# Supplementary Note: Computed Mutational Series of a Nanobody Against Aminopeptidase YpdF

The target was aminopeptidase YpdF from Terriglobia; the binder was a nanobody. Both chains are numbered sequentially from their first residue.

Target sequence: MTRTVFVGRAAPRWKKAYNAVLEAQLAAISTVRHGVRADKPDLAARKVLKSFGLDKAFTHSTGHGLGLEIHEPPRLGRKENTTLQAGMVVTIEPGIYIEAEGGIRIEDTVLVTANGCEILTPTSKTLTII

Starting nanobody sequence: QVQLQESGGGLVQAGGSLRLSCAASGNTFSNLYLGWYRQAPGKEREFVAGIGRYATLYADSVKGRFTISRDNAKNTVYLQMNSLKPEDTAVYYCAAISSTTLRQYWGQGTQVTVSS

Here is the predicted structure of the unmutated complex.
């Protein structure tokens, strides 16, 4: 589980970026269910980030399995043909990175179910300023 | 907690249009990521469309025909369904995810039947 925390006062653009990554994560979570291709949650996250103009700052896959398969764990990334199955545990972790400035990543672990998923790491996603 | 109530389902001829509504009560509506799902007889529930505060998302099978929208003043999310096909026949469910708690909420569903 990964959360972004700002120390002091967050610049307005980083608050907007945090909201974009959070919405991308929620969009990805909304697509997860038994029978969905593993590239669909990744596509959902990327479409949201594109609407904010941040898609090119997203440089890794949206997530991966936690080793519940006897073969490769599924990647939640572009062109992945693996189908998610109920009982799989996967991460949903979109993020953006801007060279020389920093990054934001929000990660949760979900259990795939027949009609959706169960979020196993239910903590507040309100932006925290320390 | 959030309660979701769908309405607007019914029988419509192929090529026709229908607008579904989902009224939300309870938590602050603006903090909800909202969506529509559907389940045809003998099939698994599938994602149809989603809407956050800033962006929308559509399943490939409905893109260009369906439009999701929200009215924050009325605490309501809509699904405008155009160019309906018999394959769109399903129970349509409204769903929400709280952006602050990650709790998930589901409506009870509304039947849409598209006759050929």

All structures, and every gain, loss or neutral effect described here, are computational estimates rather than measurements.

## 1. Y33K

The first variant carried the mutation Y33K in CDR1 of the starting nanobody, which served as the template. It ranked far worse, so the template was unchanged. In the template, Y33 lay against target helix residues E23, L26, A27 and S30. The model could not place K33 reliably. A likely reason is that a flexible, charged lysine cannot replace the broad aromatic surface that tyrosine offered to L26 and A27.

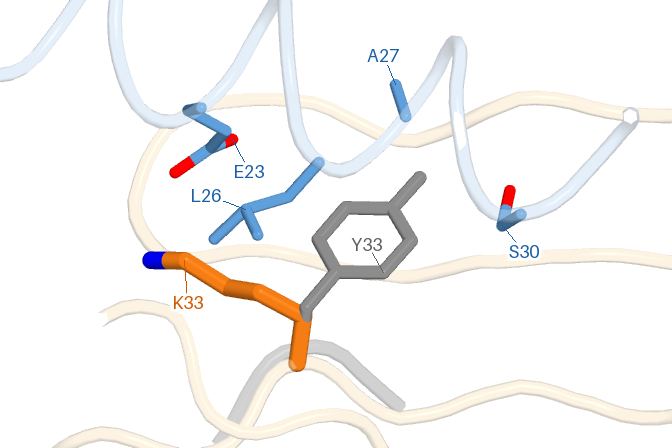
Y33K laid onto the earlier design's pose, with the old side chain in gray, the new one in orange and target residues E23, L26, A27 and S30 in blue. In every panel, a dashed line is a polar contact in that particular model; the text follows the consensus of the predictions, so the two can differ.

## 2. R53E/L57R

Two CDR2 mutations, R53E and L57R, were combined next. Together they were predicted to destabilize the complex strongly, and neither was kept. The backbone of residue 53 still hydrogen-bonded to target E23 after the change. At position 57, leucine had packed on target A44 and K47; R57 instead packed on A27, A44 and V48 and hydrogen-bonded to S30. The new contacts do not themselves account for the drop. Bringing a positive charge near K47 may have contributed, but the pair cannot be separated.

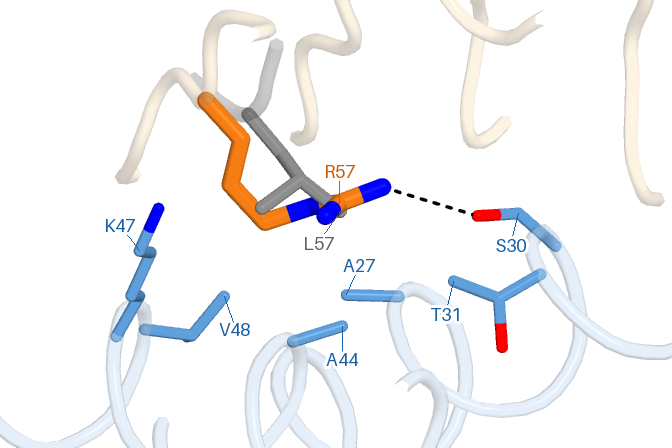
L57R, with target residues A27, S30, T31, A44, K47 and V48.

## 3. G52E/T100F

This variant joined G52E in CDR2 to T100F in CDR3. It ranked far worse than the template, which again stood. Neither original residue did much at the interface: G52 only grazed target E23, and T100 made slight contact with T123 and S124. Neither replacement could be positioned with confidence. Both are much larger than the residues they replaced, so crowding is a plausible cause, though which mutation mattered more is unknown.

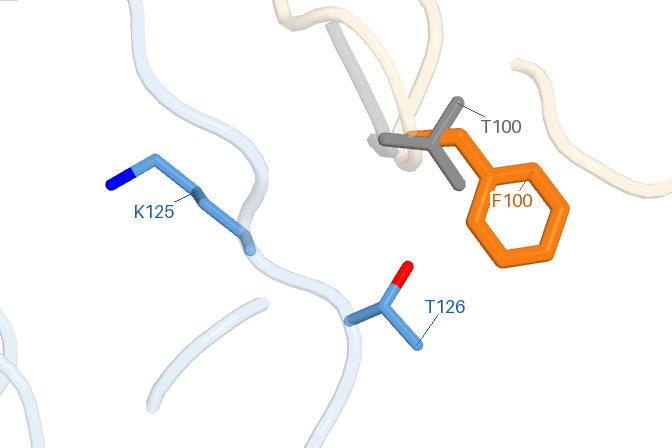
T100F laid onto the earlier design's pose, with target residues K125 and T126.

## 4. S99E

A single CDR3 mutation, S99E, was made in the starting nanobody. This variant ranked better and became the new template. S99 had only brushed target L22 and L26, whereas E99 packed on L26. Nearby, the binder's L102 also gained packing on target I29. The longer side chain probably helped by covering more of the helix surface, with its carbon atoms rather than its charge facing L26.

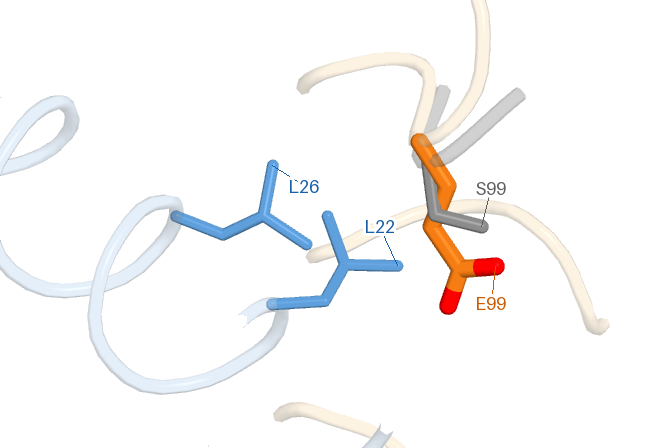
S99E, with target residues L22 and L26.

## 5. R53K/I97A

With E99 in place, R53K in CDR2 was paired with I97A in CDR3. The pair was expected to hurt binding badly, and the template did not change. R53 had supplied a backbone hydrogen bond to target E23, while I97 packed on L26, I29 and S30. Neither new residue had a dependable modelled position. Trimming isoleucine to alanine removes hydrophobic surface that had faced L26 and I29, which may explain part of the loss; the share due to R53K is unresolved.

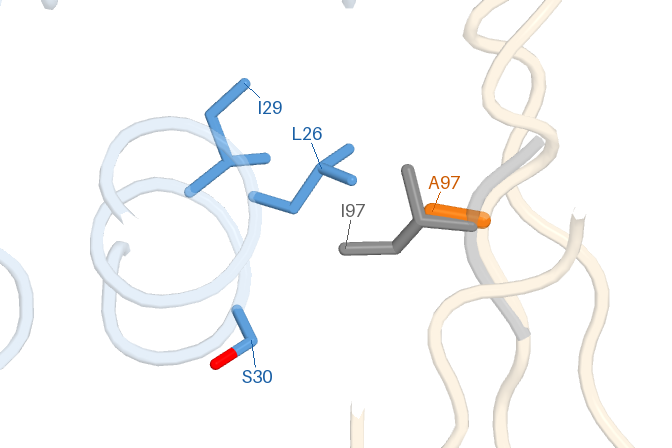
I97A laid onto the earlier design's pose, with target residues L26, I29 and S30.

## 6. G52K/L102G

The next variant carried G52K in CDR2 and L102G in CDR3. It ranked far worse, and both mutations were dropped. L102 had been a well-connected residue, packing on target I29, D108, I119 and K125, while G52 lay lightly against E23. The model settled on no clear placement for either substitute. Glycine has no side chain with which to replace the leucine's packing, a probable contributor, although G52K may have done harm as well.

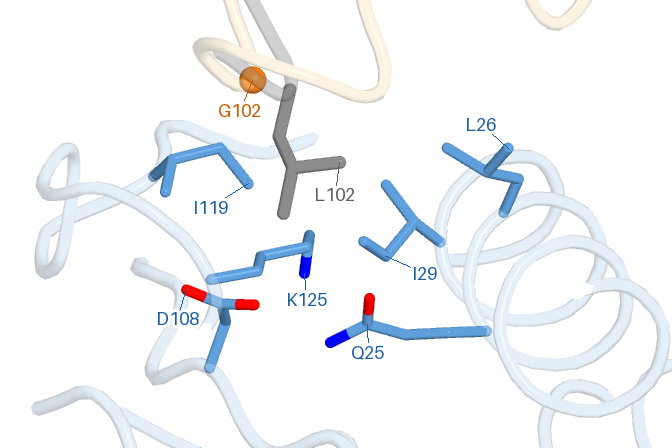
L102G laid onto the earlier design's pose, with target residues Q25, L26, I29, D108, I119 and K125.

## 7. G52A/E99L

Here G52A in CDR2 accompanied E99L in CDR3. The combination was predicted to destabilize the complex by a large margin, leaving the template as it was. G52 touched target E23 only slightly, and E99 packed on L26. Positions for A52 and L99 were both uncertain. The contacts do not explain this result: leucine might have been expected to suit the greasy L26, and alanine is the smallest side chain that could be added at position 52.

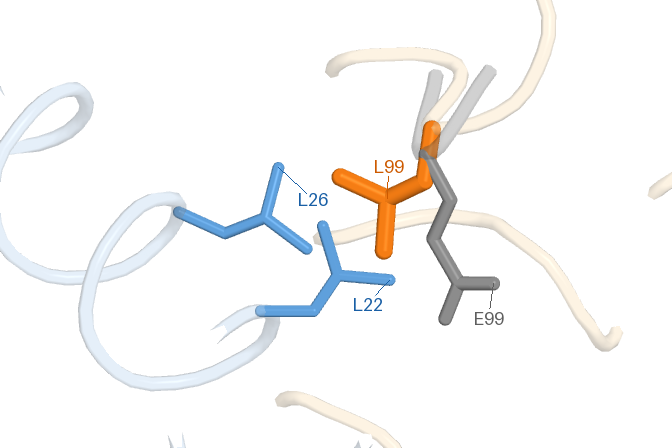
E99L laid onto the earlier design's pose, with target residues L22 and L26.

## 8. Y33D/Y54F

Two tyrosines were replaced together, by Y33D in CDR1 and Y54F in CDR2. The variant ranked far worse and was set aside. Y33 packed on target E23, L26, A27 and S30. Y54 packed on N19, E23 and F52, hydrogen-bonded to N19, and made a backbone hydrogen bond to E23. The modelled positions of D33 and F54 were unreliable. As with lysine earlier, a charged residue at position 33 probably forfeited aromatic packing; the effect of Y54F alone remains unknown.

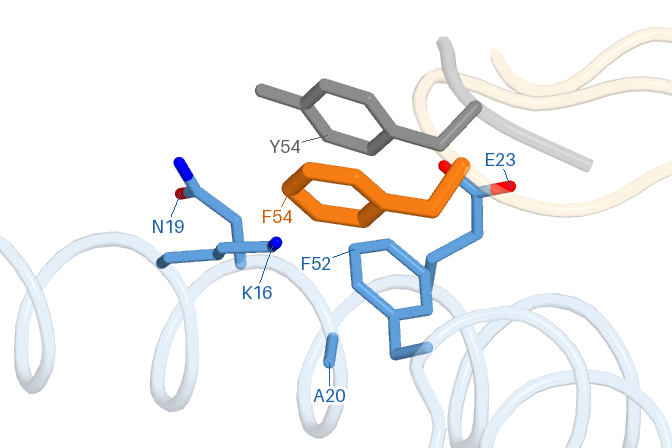
Y54F laid onto the earlier design's pose, with target residues K16, N19, A20, E23 and F52.

## 9. Y54H/L102R

This variant combined Y54H in CDR2 with L102R in CDR3. It was predicted to stabilize the complex, and both mutations entered the template. H54 kept the backbone hydrogen bond to target E23, hydrogen-bonded to the backbone of S51, and packed on S51 and F52, while giving up the contacts with N19. R102 formed a salt bridge with D108 and a hydrogen bond to Q25, and still packed on I119 and K125. The new pairing of opposite charges at D108 is a reasonable source of the gain, despite the nearby positive charge of K125, but Y54H may have shared in it.

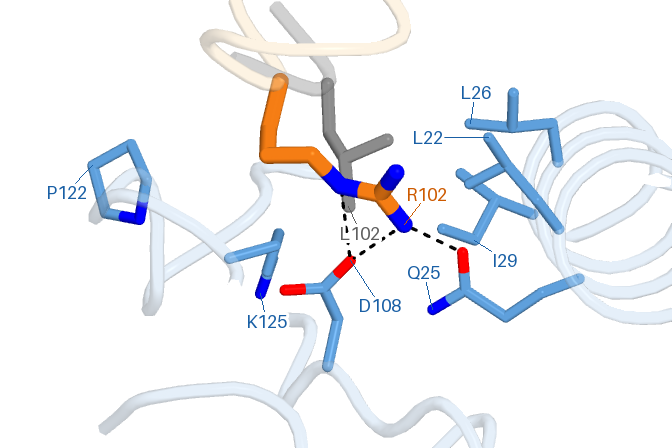
L102R, with target residues L22, Q25, L26, I29, D108, P122 and K125.

## 10. T100V

One CDR3 mutation, T100V, was tested on the updated template. It ranked about the same and was not adopted. T100 had lightly touched target T123; V100 made similarly faint contact with T123, S124 and K125. The binder's Y37 also gained packing on S30, without a visible benefit in the ranking. Threonine and valine are nearly equal in size, and a side chain so loosely engaged probably had little to gain or lose.

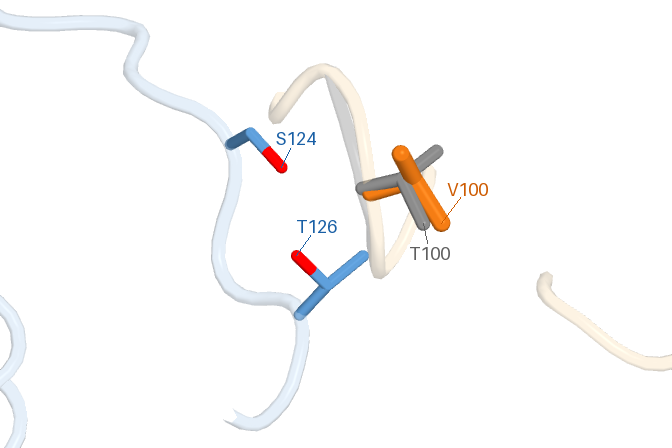
T100V, with target residues S124 and T126.

## 11. S30R/E99S

S30R in CDR1 was joined to E99S, which restored the original serine in CDR3. The computed effect was close to neutral, and the template stayed in place. Residue 30 had no lasting contact with the target before or after the change. E99 had packed on L22 and L26; S99 kept only L22. The lost contact with L26 carried little apparent cost here, so the earlier advantage of glutamate may depend on the rest of the interface.

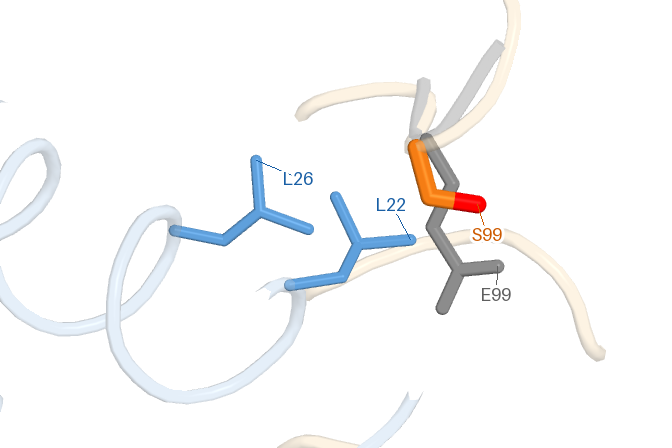
E99S, with target residues L22 and L26.

## 12. S30R

The CDR1 mutation S30R was then examined alone. It made no appreciable difference to the predicted ranking and was not carried forward. Neither serine nor arginine held a steady contact with the target, so the added length and charge probably had nothing to engage. Since S30R was neutral by itself, the previous variant's result also suggests that E99S cost little in this template.

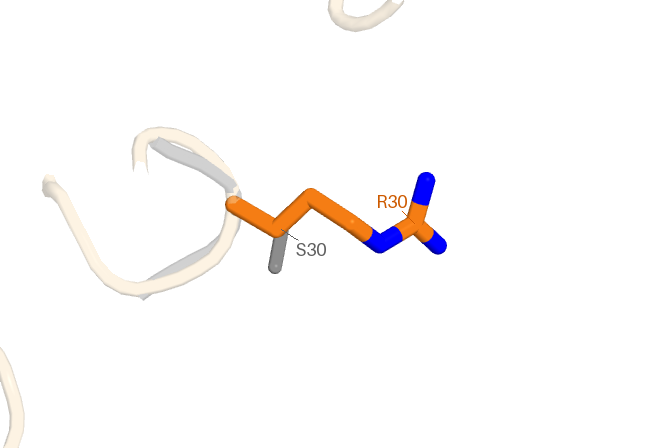
S30R, with no target residue close enough to be drawn.

## 13. T101A

This variant carried T101A in CDR3. It was expected to hurt binding, and the template was kept. The direct change was small: T101 had grazed target P122, while A101 grazed I119. Larger differences appeared elsewhere. R102 gained a backbone-to-backbone hydrogen bond with I119, but the binder's D60 lost its salt bridge with K40, E44 lost packing on H34, and F47 lost packing on S30. The lost charge pairing may account for some of the decline, though how position 101 influences these distant contacts is unclear.

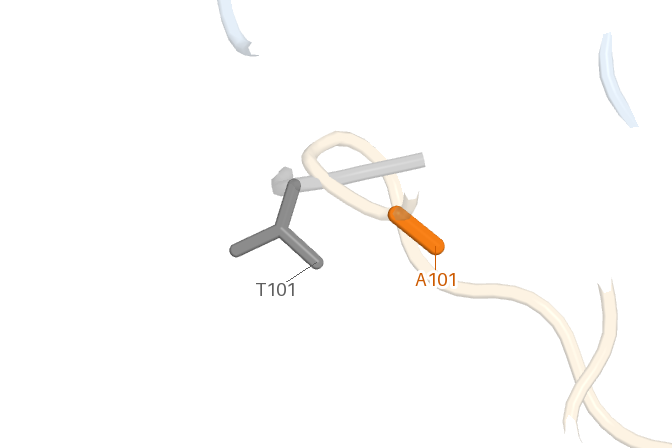
T101A, with the old binder laid onto the new pose and no target residue close enough to be drawn.

## 14. G52S/R53Y

Neighboring CDR2 positions were changed together, by G52S and R53Y. The variant ranked far worse, and the template was retained. G52 had barely met target E23, whereas R53 had hydrogen-bonded to E23 through its backbone. Neither S52 nor Y53 was placed with confidence. Adding bulk at the glycine may have disturbed this tight stretch of the loop, but the two mutations cannot be judged separately.

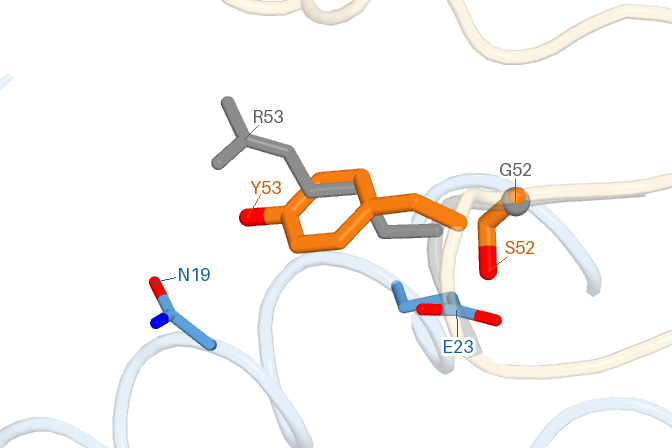
G52S/R53Y laid onto the earlier design's pose, with target residues N19 and E23.

## 15. H54T/L57Y

The last variant paired H54T with L57Y, both in CDR2. It ranked better than the template and replaced it. T54 preserved the backbone hydrogen bond to target E23 and the packing on F52, but lost the contacts with S51. L57 had packed on A44; Y57 packed on both A44 and K47. Some contacts weakened elsewhere, including the salt bridge between the binder's E44 and target R33, which became packing alone. The larger aromatic surface at position 57 probably helped offset these losses, although H54T may also have contributed.

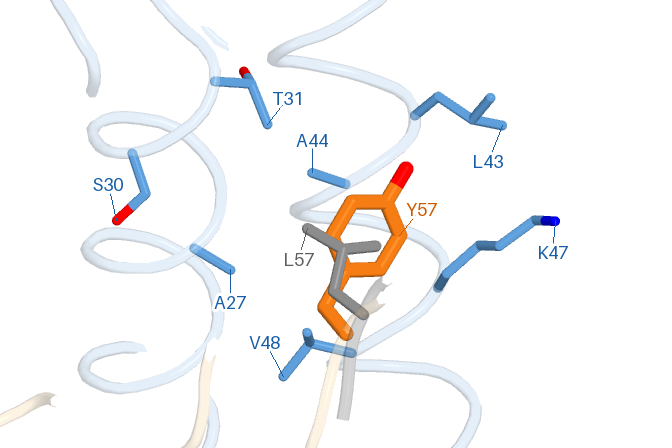
L57Y, with target residues A27, S30, T31, L43, A44, K47 and V48.

## Overall best design

This last variant was the best of the series and was predicted to rank far better than the starting nanobody. It differs from it by Y54T, L57Y, S99E and L102R.

Final nanobody sequence: QVQLQESGGGLVQAGGSLRLSCAASGNTFSNLYLGWYRQAPGKEREFVAGIGRTATYYADSVKGRFTISRDNAKNTVYLQMNSLKPEDTAVYYCAAISETTRRQYWGQGTQVTVSS

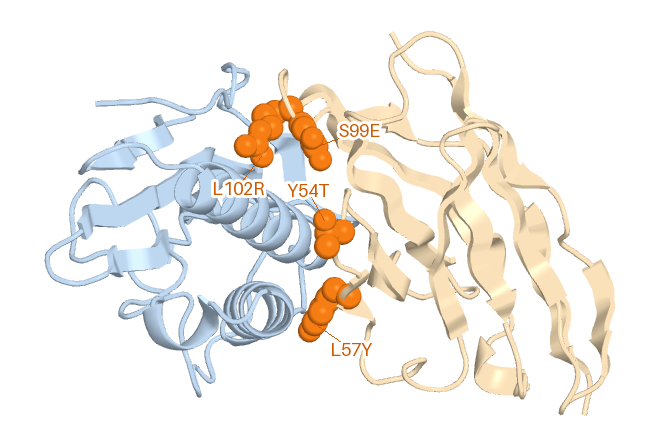
The whole final complex, with the target in pale blue, the binder in pale orange and the side chains that differ from the start as orange spheres.

## What this target wants from a binder

The predictions favor an aromatic residue at position 33, facing target L26 and A27: lysine alone ranked far worse, as did aspartate in a pair. Position 57 appears to suit an uncharged side chain that covers A44 and K47, with tyrosine the best tried and arginine best avoided. At position 102, arginine is favored for its reach to D108 and Q25, while glycine looks unsuitable. Each of these judgments on 57 and 102 rests on paired mutations.

Keeping G52 and R53 is the cautious choice. Every variant that changed either one ranked far worse, but always with a second mutation present. The same caution applies to I97, whose hydrophobic side chain meets L26 and I119 in the final model. Position 54 is more adaptable: histidine and then threonine appeared in improved variants, and both kept the backbone hydrogen bond to E23.

Glutamate at 99 helped at first, yet serine later seemed nearly equivalent, so its value is modest or dependent on context. T101 is better left alone. Positions 30 and 100 offered little to gain from the changes tried, apart from the large phenylalanine at 100, which appeared only in a poorly ranked pair. Overall, the predictions favor aromatic and hydrophobic cover over the target's helices, a positive charge directed at D108, and no added bulk at G52.